# A nanobody against a Rhizobium DUF982 protein

The starting design is a nanobody that sits on a mostly helical surface of its target, a DUF982 domain-containing protein from Rhizobium.

Target: MSRRSFKPVKITINGKIRTVYNVVQAGNMLLSEWPEQTPAAKAAELLVLDVFNDAAGPEQVRRAFITAAKASDIKFSS

Starting binder: EVQLVESGGGLVQPGGSLTLSCAASGSGYIILIMAWYRQAPGKKRELVAGIRRTGDTDYMDSVKGRFTISRDNAKNSVYLQMNSLRAEDTAVYYCAAVVISRRSGRELELYWGQGTLVTVSS

Predicted structure:
């Protein structure tokens, strides 16, 4: 849904460059493809749930997603 | 679609205990997180506890040490053991599941049960 979109973030995960455009894509990567469940990754996952419950906005997820990438030494550009 | 059926709610005195159960059914989805939310009258629905496919758990601060979430992957079921109950725990408790479609692998969705009432009253 467009209301769950944010400024794109490019990341390198599993050897591939991926562009993440929205909360759904970020959530899928965090829950299905992330290398480990660091505290930062878990926090980002909970924010995704908050968006689905209309308790947070997409920009909060974007910032948490970048923080999770940093904590896992995942290359990113935004 | 995923269907979620909660049970175990009821009336309990402060300091008491209850166990909530939620059974998930349906096909075509992989369940990534199962969770309990609650909503008290006039308040927003809030996450109480969640458990990931990996078994890793999260709790809201006010229930840590009192509530325990667990799951039985073979039965697609999640449980919430609630101990040391307080009046402020009174709410309708909803089971929720975050799923992804097996077909696309990309469509995250959140499904809700119909809720089970927990009343903590002296």
């Amino acid at each position: 849904m467009s209301r769950r979109s944010f400024k794109p973030v490019k990341i390198t995960i599993n050897g591939k460059i991926r562009t993440v455009y929205n909360v759904v894509q970020a959530g899928n990567m965090l829950l299905s493809e992330w290398p480990e469940q660091t505290p930062a990754a878990k926090a980002a996952e909970l924010l995704v749930l908050d968006v689905f419950n209309d308790a947070a906005g997409p920009e909060q997820v974007r910032r948490a997603f970048i923080t999770a990438a940093k904590a896992s030494d995942i290359k990113f550009s935004s | 679609e995923v269907q979620l059926v909660e049970s175990g709610g009821g009336l309990v005195q402060p300091g008491g205990s209850l166990t909530l159960s939620c059974a998930a059914s349906g096909s075509g989805y992989i369940i990534l997180i199962m969770a309990w939310y609650r909503q008290a009258p006039g308040k927003k629905r809030e996450l109480v506890a969640g458990i990931r496919r990996t078994g890793d758990t999260d709790y809201m601060d006010s229930v840590k040490g009192r509530f325990t979430i667990s799951r039985d992957n073979a039965k697609n079921s999640v449980y919430l053991q609630m101990n040391s109950l307080r009046a402020e725990d009174t709410a309708v408790y909803y089971c929720a599941a975050v799923v992804i479609s097996r077909r696309s692998g990309r469509e995250l969705e959140l499904y809700w049960g119909q809720g089970t009432l927990v009343t903590v009253s002296s």

All structures and outcomes here are computed predictions, untested by experiment. Residues are numbered sequentially along each chain, without an antibody numbering scheme.

The binder's CDR1 loop rests on target Leu31 and Leu49, while CDR2 meets target Gln37, Lys42, Glu45 and Leu46. CDR3 lies across the target's Val24, Gly27, Asn28, Leu49 and Phe52, and the framework reaches target Asn53. Each variant is made from, and compared with, the best design so far, called the template.

## CDR3 and the charged side of CDR2

I100S+G105H+L108Q likely makes the binder far looser than the template. In the template, binder Ile100 leans on target Asn28, Gly105 forms a backbone hydrogen bond to it, and Leu108 nestles among target Val24, Gly27, Asn28 and Phe52. The variant has no reliable pose. A polar glutamine may suit that largely oily patch poorly, though any of the changes could be responsible.

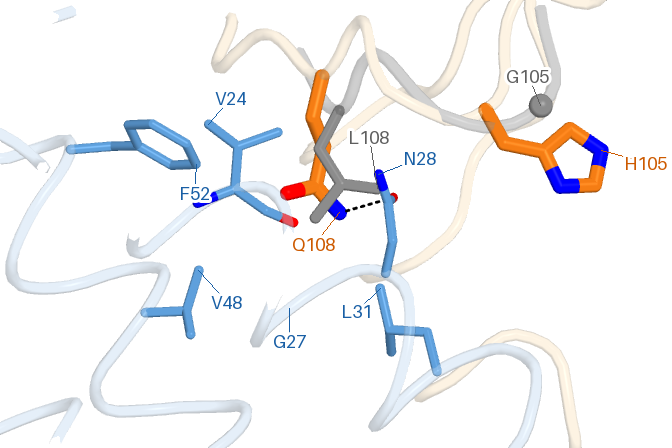
L108Q and G105H near target Val24, Asn28 and Phe52, with old side chains gray, new ones orange and target residues blue. Here and below, any dashes link polar atoms that lie close in one sampled model; the text goes by what most predictions agree on, which may be fewer bonds.

For R52N+D56E, the predicted call is much worse. Binder Arg52 normally lies against target Lys42 and forms a salt bridge with target Glu45, while binder Asp56 pairs with that same lysine. Asparagine removes one charge and glutamate pushes the other outward, which may be why no clear binding position emerges.

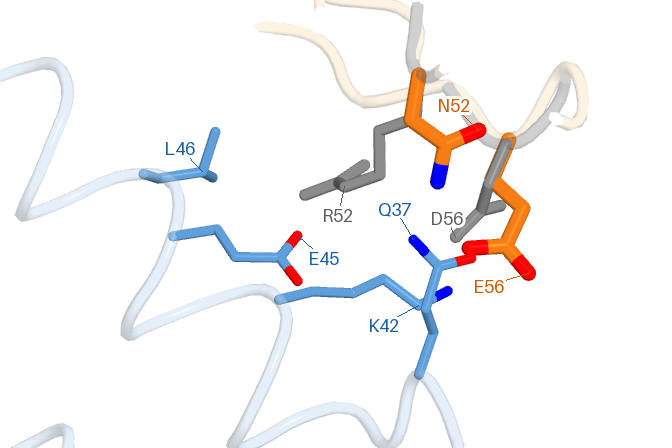
R52N+D56E laid onto the template's pose, beside target Lys42 and Glu45.

After T54S+G105R, the binder is expected to bind as before, so the template stays. Binder Ser54 loses threonine's hydrogen bond to target Gln37, while binder Arg52 gains one to the backbone of target Lys42. Binder Arg105 keeps glycine's bond to target Asn28, a backbone contact that needs no particular side chain.

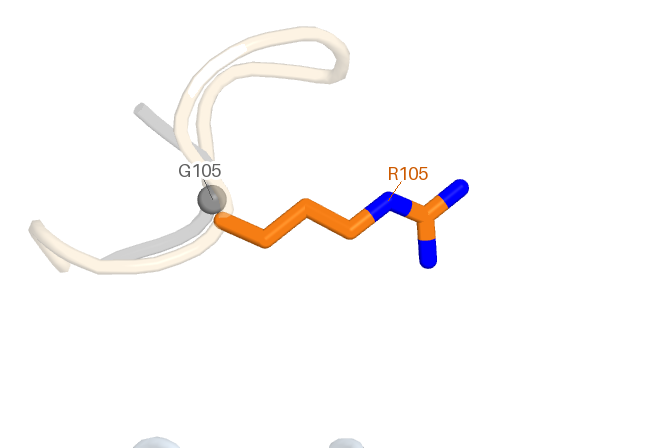
G105R, with no target residue close enough to be drawn.

I33L+D56T is predicted to loosen binding relative to the template. Binder Leu33 still touches target Leu49 but gives up target Leu31, and binder Thr56 rests against target Lys42 without the old salt bridge. Elsewhere, binder Leu47 picks up target Leu46, binder Arg45 loses a hydrogen bond to target Asn53, and binder Arg106 nears the like-charged target Arg18. Poorer packing and poorer charge matching may both contribute.

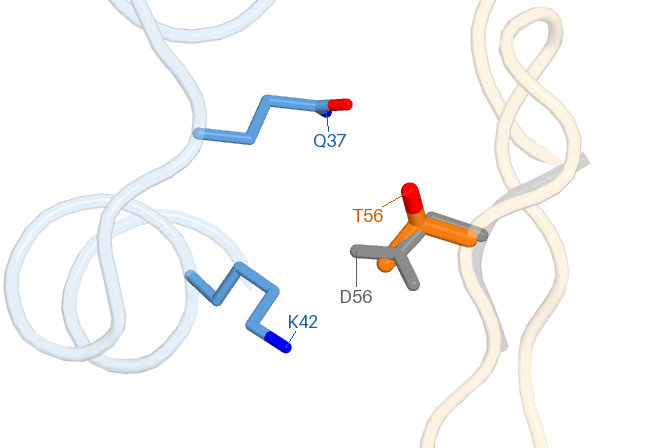
D56T beside target Gln37 and Lys42.

The computed call on D56L+V98W is much worse. Leucine cannot reproduce binder Asp56's salt bridge to target Lys42, and tryptophan may be too bulky where binder Val98 meets target Leu49. With no dependable pose, both explanations remain inferences.

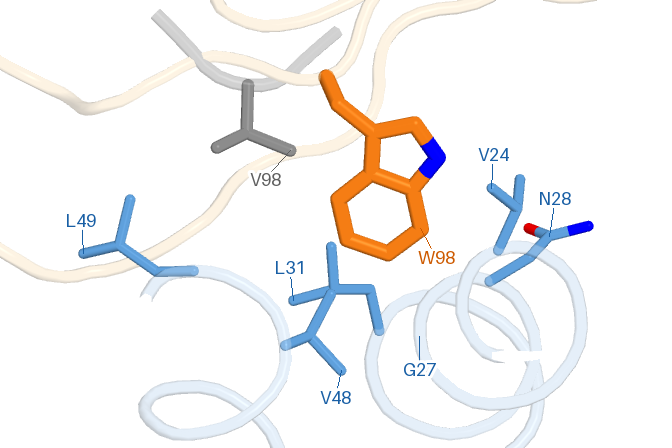
V98W near target Leu31, Val48 and Leu49.

After D56Q+D58E+L108I, the binder likely binds far more loosely, and its placement becomes uncertain. Glutamine removes the charge facing target Lys42, glutamate lengthens the side chain that rests on target Leu46, and isoleucine brings a different shape to the patch around target Phe52. Changes that look mild may add up to a poor fit.

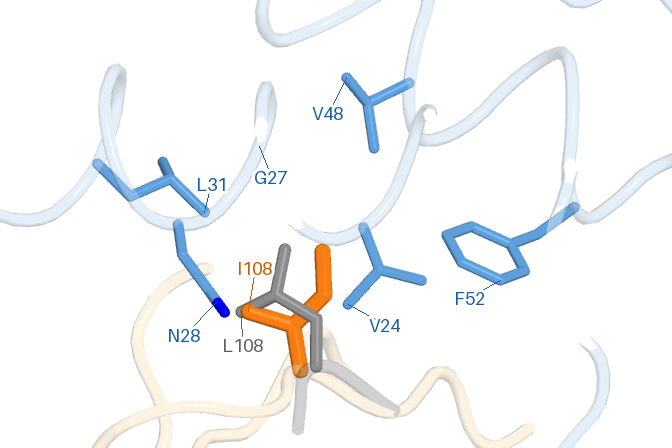
L108I near target Val24, Gly27, Asn28 and Phe52.

R52N+L108R is expected to make a much looser binder than the template. It removes the arginine that pairs with target Glu45 and puts a charge where leucine covers target Val24 and Phe52. Burying an unpaired charge is usually costly, but either change could explain the lack of a settled pose.

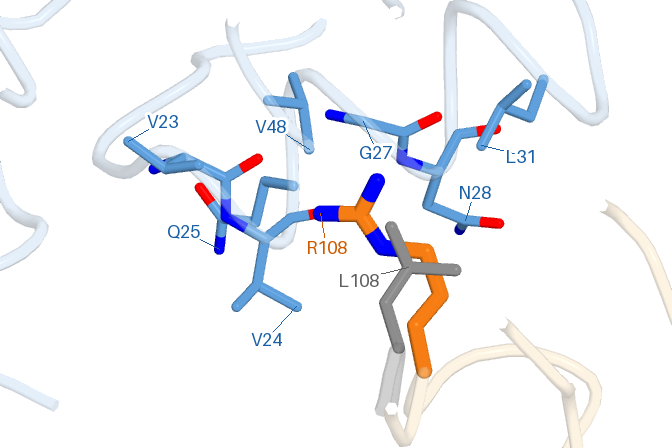
L108R laid onto the template's pose, near target Val24, Gly27 and Asn28.

For R52Y+G105T, the prediction is much worse, with no trustworthy pose. Tyrosine is large but lacks the charge that binder Arg52 offers target Glu45. Threonine might also constrain the backbone where binder Gly105 bonds to target Asn28, although the earlier arginine shows that glycine is not essential there.

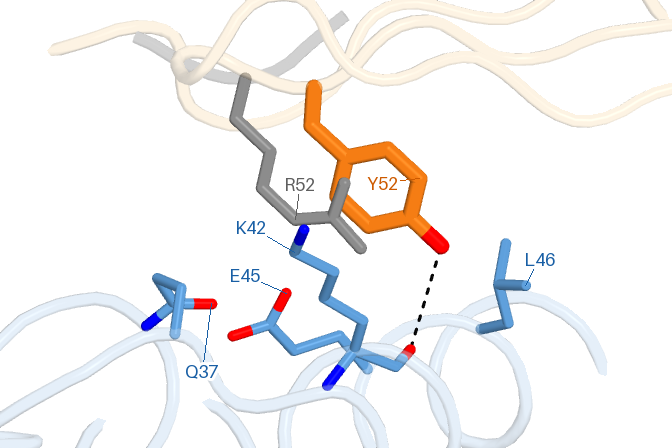
R52Y near target Lys42, Glu45 and Leu46.

## CDR1 and the surface around target Leu31

After L32F+G105R, the binder is predicted to bind tighter, and this variant becomes the template. Binder Leu32 touched only target Leu31, whereas Phe32 spans target Leu31 and Ser32. The backbone hydrogen bond to target Asn28 passes from binder position 105 to Arg106, leaving Arg105 without a steady contact, and binder Arg52 adds a bond to the backbone of target Lys42. The broader aromatic surface is a plausible reason for the gain, since G105R made no difference alongside T54S, but neither change is tested alone.

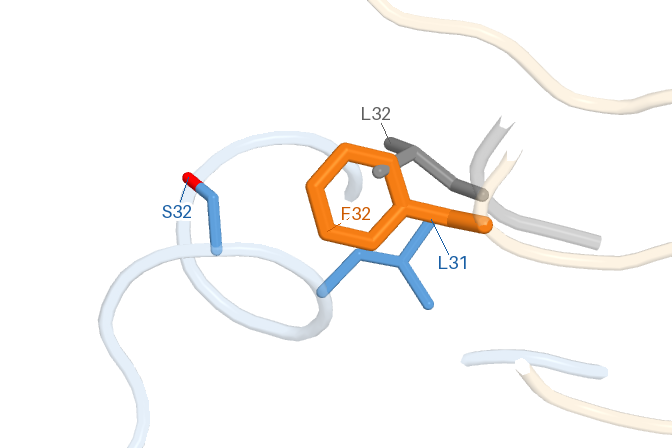
L32F beside target Leu31 and Ser32.

T54S+V98L likely leaves the binder neither tighter nor looser than the new template, and is not kept. Binder Val98 reached only target Leu49, while Leu98 also meets target Leu31 and Phe52. Binder Ser54 grazes target Gln37, which Thr54 no longer holds, and binder Trp112 gains contact with target Asn53. Meanwhile, binder Phe32 slips off target Ser32, and the bond to target Asn28 returns to binder Arg105. The gains and losses may cancel.

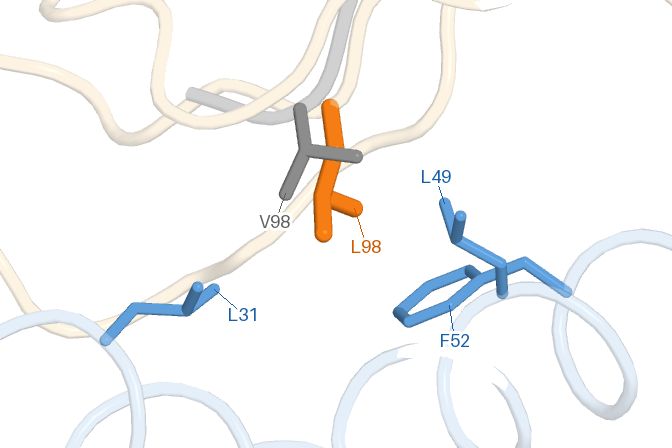
V98L among target Leu31, Leu49 and Phe52.

The modelled call on I30R+I100T is much worse, and the binder cannot be placed reliably. Binder Ile100 rests on target Asn28, and threonine offers less nonpolar surface. Binder Ile30 has no steady target contact, so any effect of arginine there may be indirect, perhaps through loop shape. The contacts do not settle the cause.

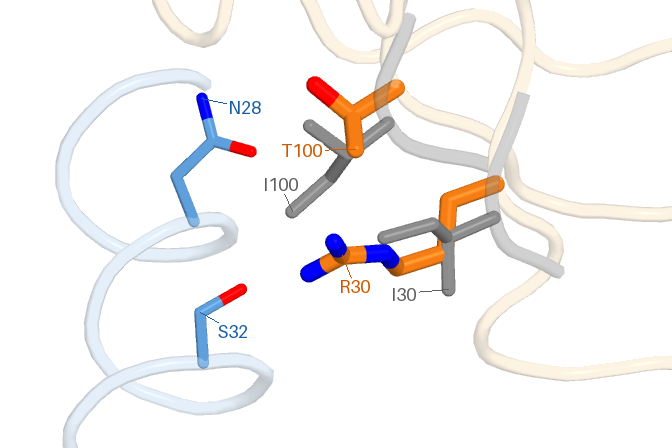
I100T and I30R near target Asn28 and Ser32.

## The loops facing target Asn28, Glu45 and Phe52

After R52Y+L108W, the binder is expected to bind far more loosely, with no stable placement. Tyrosine replaces an arginine that engages both Lys42 and Glu45 of the target. Tryptophan may also crowd the spot where binder Leu108 now fits against target Gly27 and Phe52.

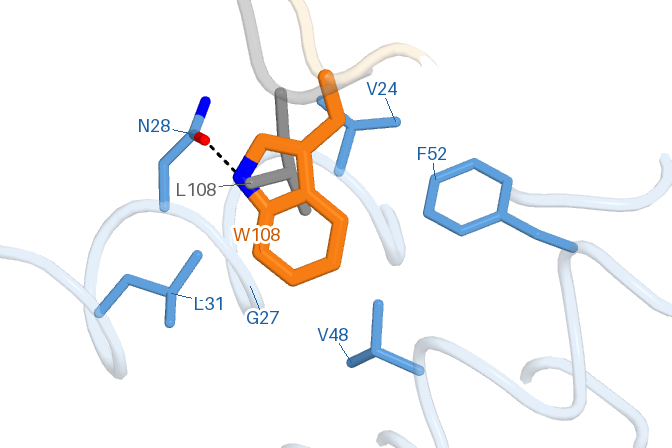
L108W near target Val24, Gly27 and Phe52.

S101N+S104D+E109A is predicted to make the binder looser than the template. None of these binder positions holds a steady target contact before or after, and the backbone bond to target Asn28 simply shifts from binder Arg106 to Arg105. The contacts do not explain the loss.

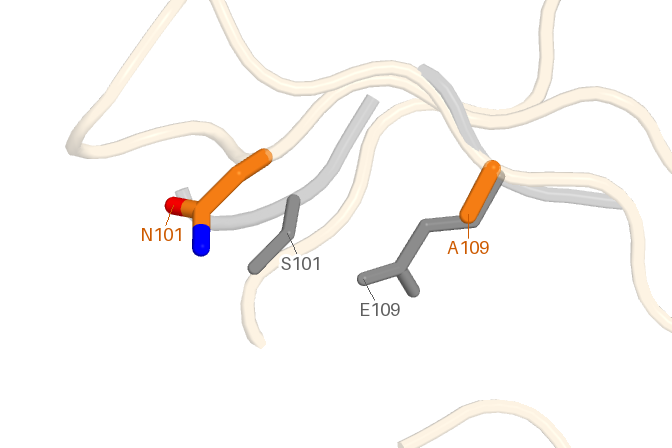
E109A and S101N, with no target residue close enough to be drawn.

For R52K+D56M+L110V, the computed call is much worse, and no convincing pose appears. Lysine keeps the positive charge facing target Glu45 but lacks arginine's broad hydrogen-bonding head. Methionine cannot form a salt bridge with target Lys42, and valine shortens the reach to target Phe52. Their effects cannot be separated.

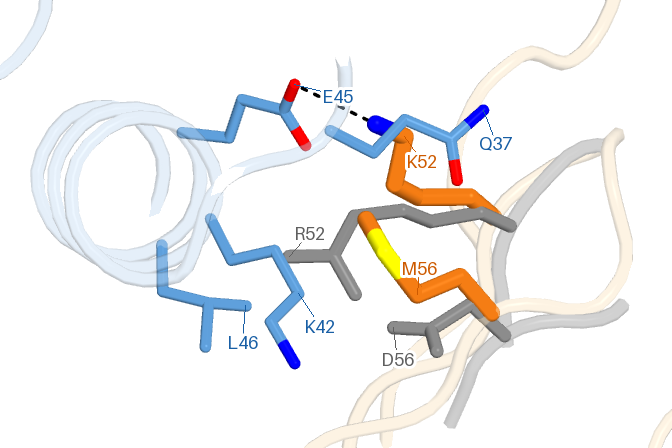
R52K and D56M near target Lys42 and Glu45.

After I100L+R106G+L108D, the binder likely binds far more loosely, and its pose is unresolved. Binder Ile100 and Arg106 both contact target Asn28 in the template, and glycine may make their loop floppier. Aspartate also puts a short, charged side chain where leucine meets target Gly27 and Phe52, probably a poor match.

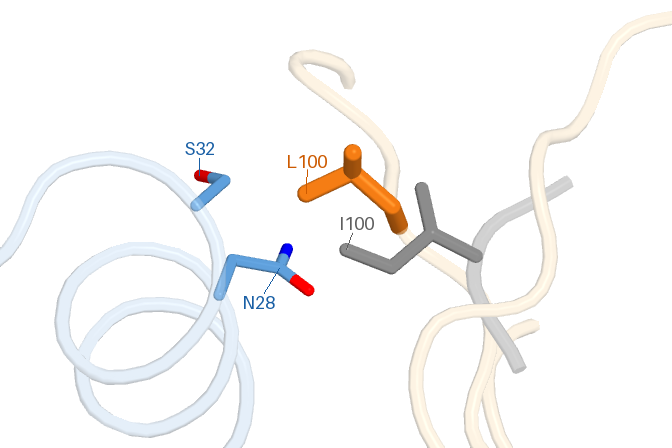
I100L near target Asn28 and Ser32.

V98L+I100T+E107S is predicted to make the binder tighter than the template, and all three changes are kept. Binder Leu98 adds target Phe52 to valine's contact with target Leu49. Binder Thr100 hydrogen bonds to target Asn28, which isoleucine only leaned on. Binder position 107, previously without a steady contact, takes over the backbone bond to that asparagine from Arg106. Binder Leu108 and Trp112 also regain target Val24 and Asn53, respectively.

A hydroxyl suits an asparagine's amide, and a longer hydrocarbon suits the oily surface nearby. Still, V98L appeared earlier in a neutral variant and I100T in a much worse one, so the credit belongs to the combination.

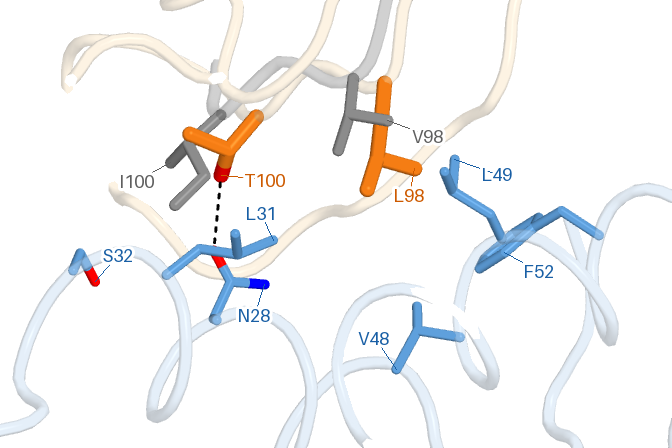
V98L and I100T near target Asn28, Leu49 and Phe52.

## The whole interface

The best design carries L32F+V98L+I100T+G105R+E107S. It is predicted to be far better than the start, with a confidently modelled interface.

Final binder: EVQLVESGGGLVQPGGSLTLSCAASGSGYIIFIMAWYRQAPGKKRELVAGIRRTGDTDYMDSVKGRFTISRDNAKNSVYLQMNSLRAEDTAVYYCAALVTSRRSRRSLELYWGQGTLVTVSS

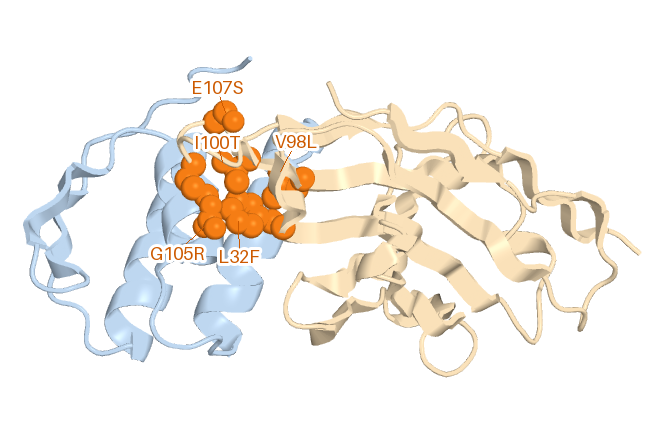
The final complex, with the target pale blue, the binder pale orange and side chains that differ from the start as orange spheres.

The predictions favor a hydrophobic core over the target's Val24, Gly27, Leu31, Leu49 and Phe52. The binder supplies it with an aromatic Phe32 and the medium-sized Ile33, Leu98, Leu108 and Leu110.

Around that core, they favor matched polar partners. Binder Arg52 and Asp56 offer opposite charges to target Glu45 and Lys42. The hydroxyl of binder Thr100 and a CDR3 backbone bond serve target Asn28, while the framework's Tyr37, Arg45 and Trp112 gather around target Asn53.

The predictions argue against replacing binder Arg52, Asp56 or Leu108. Every variant that does so fares worse, even with a similar residue, though always in the company of other changes. Tryptophan at binder position 98 and arginine at 30 are suspect on the same terms, and even CDR3 positions that make no steady target contact are not necessarily free to change.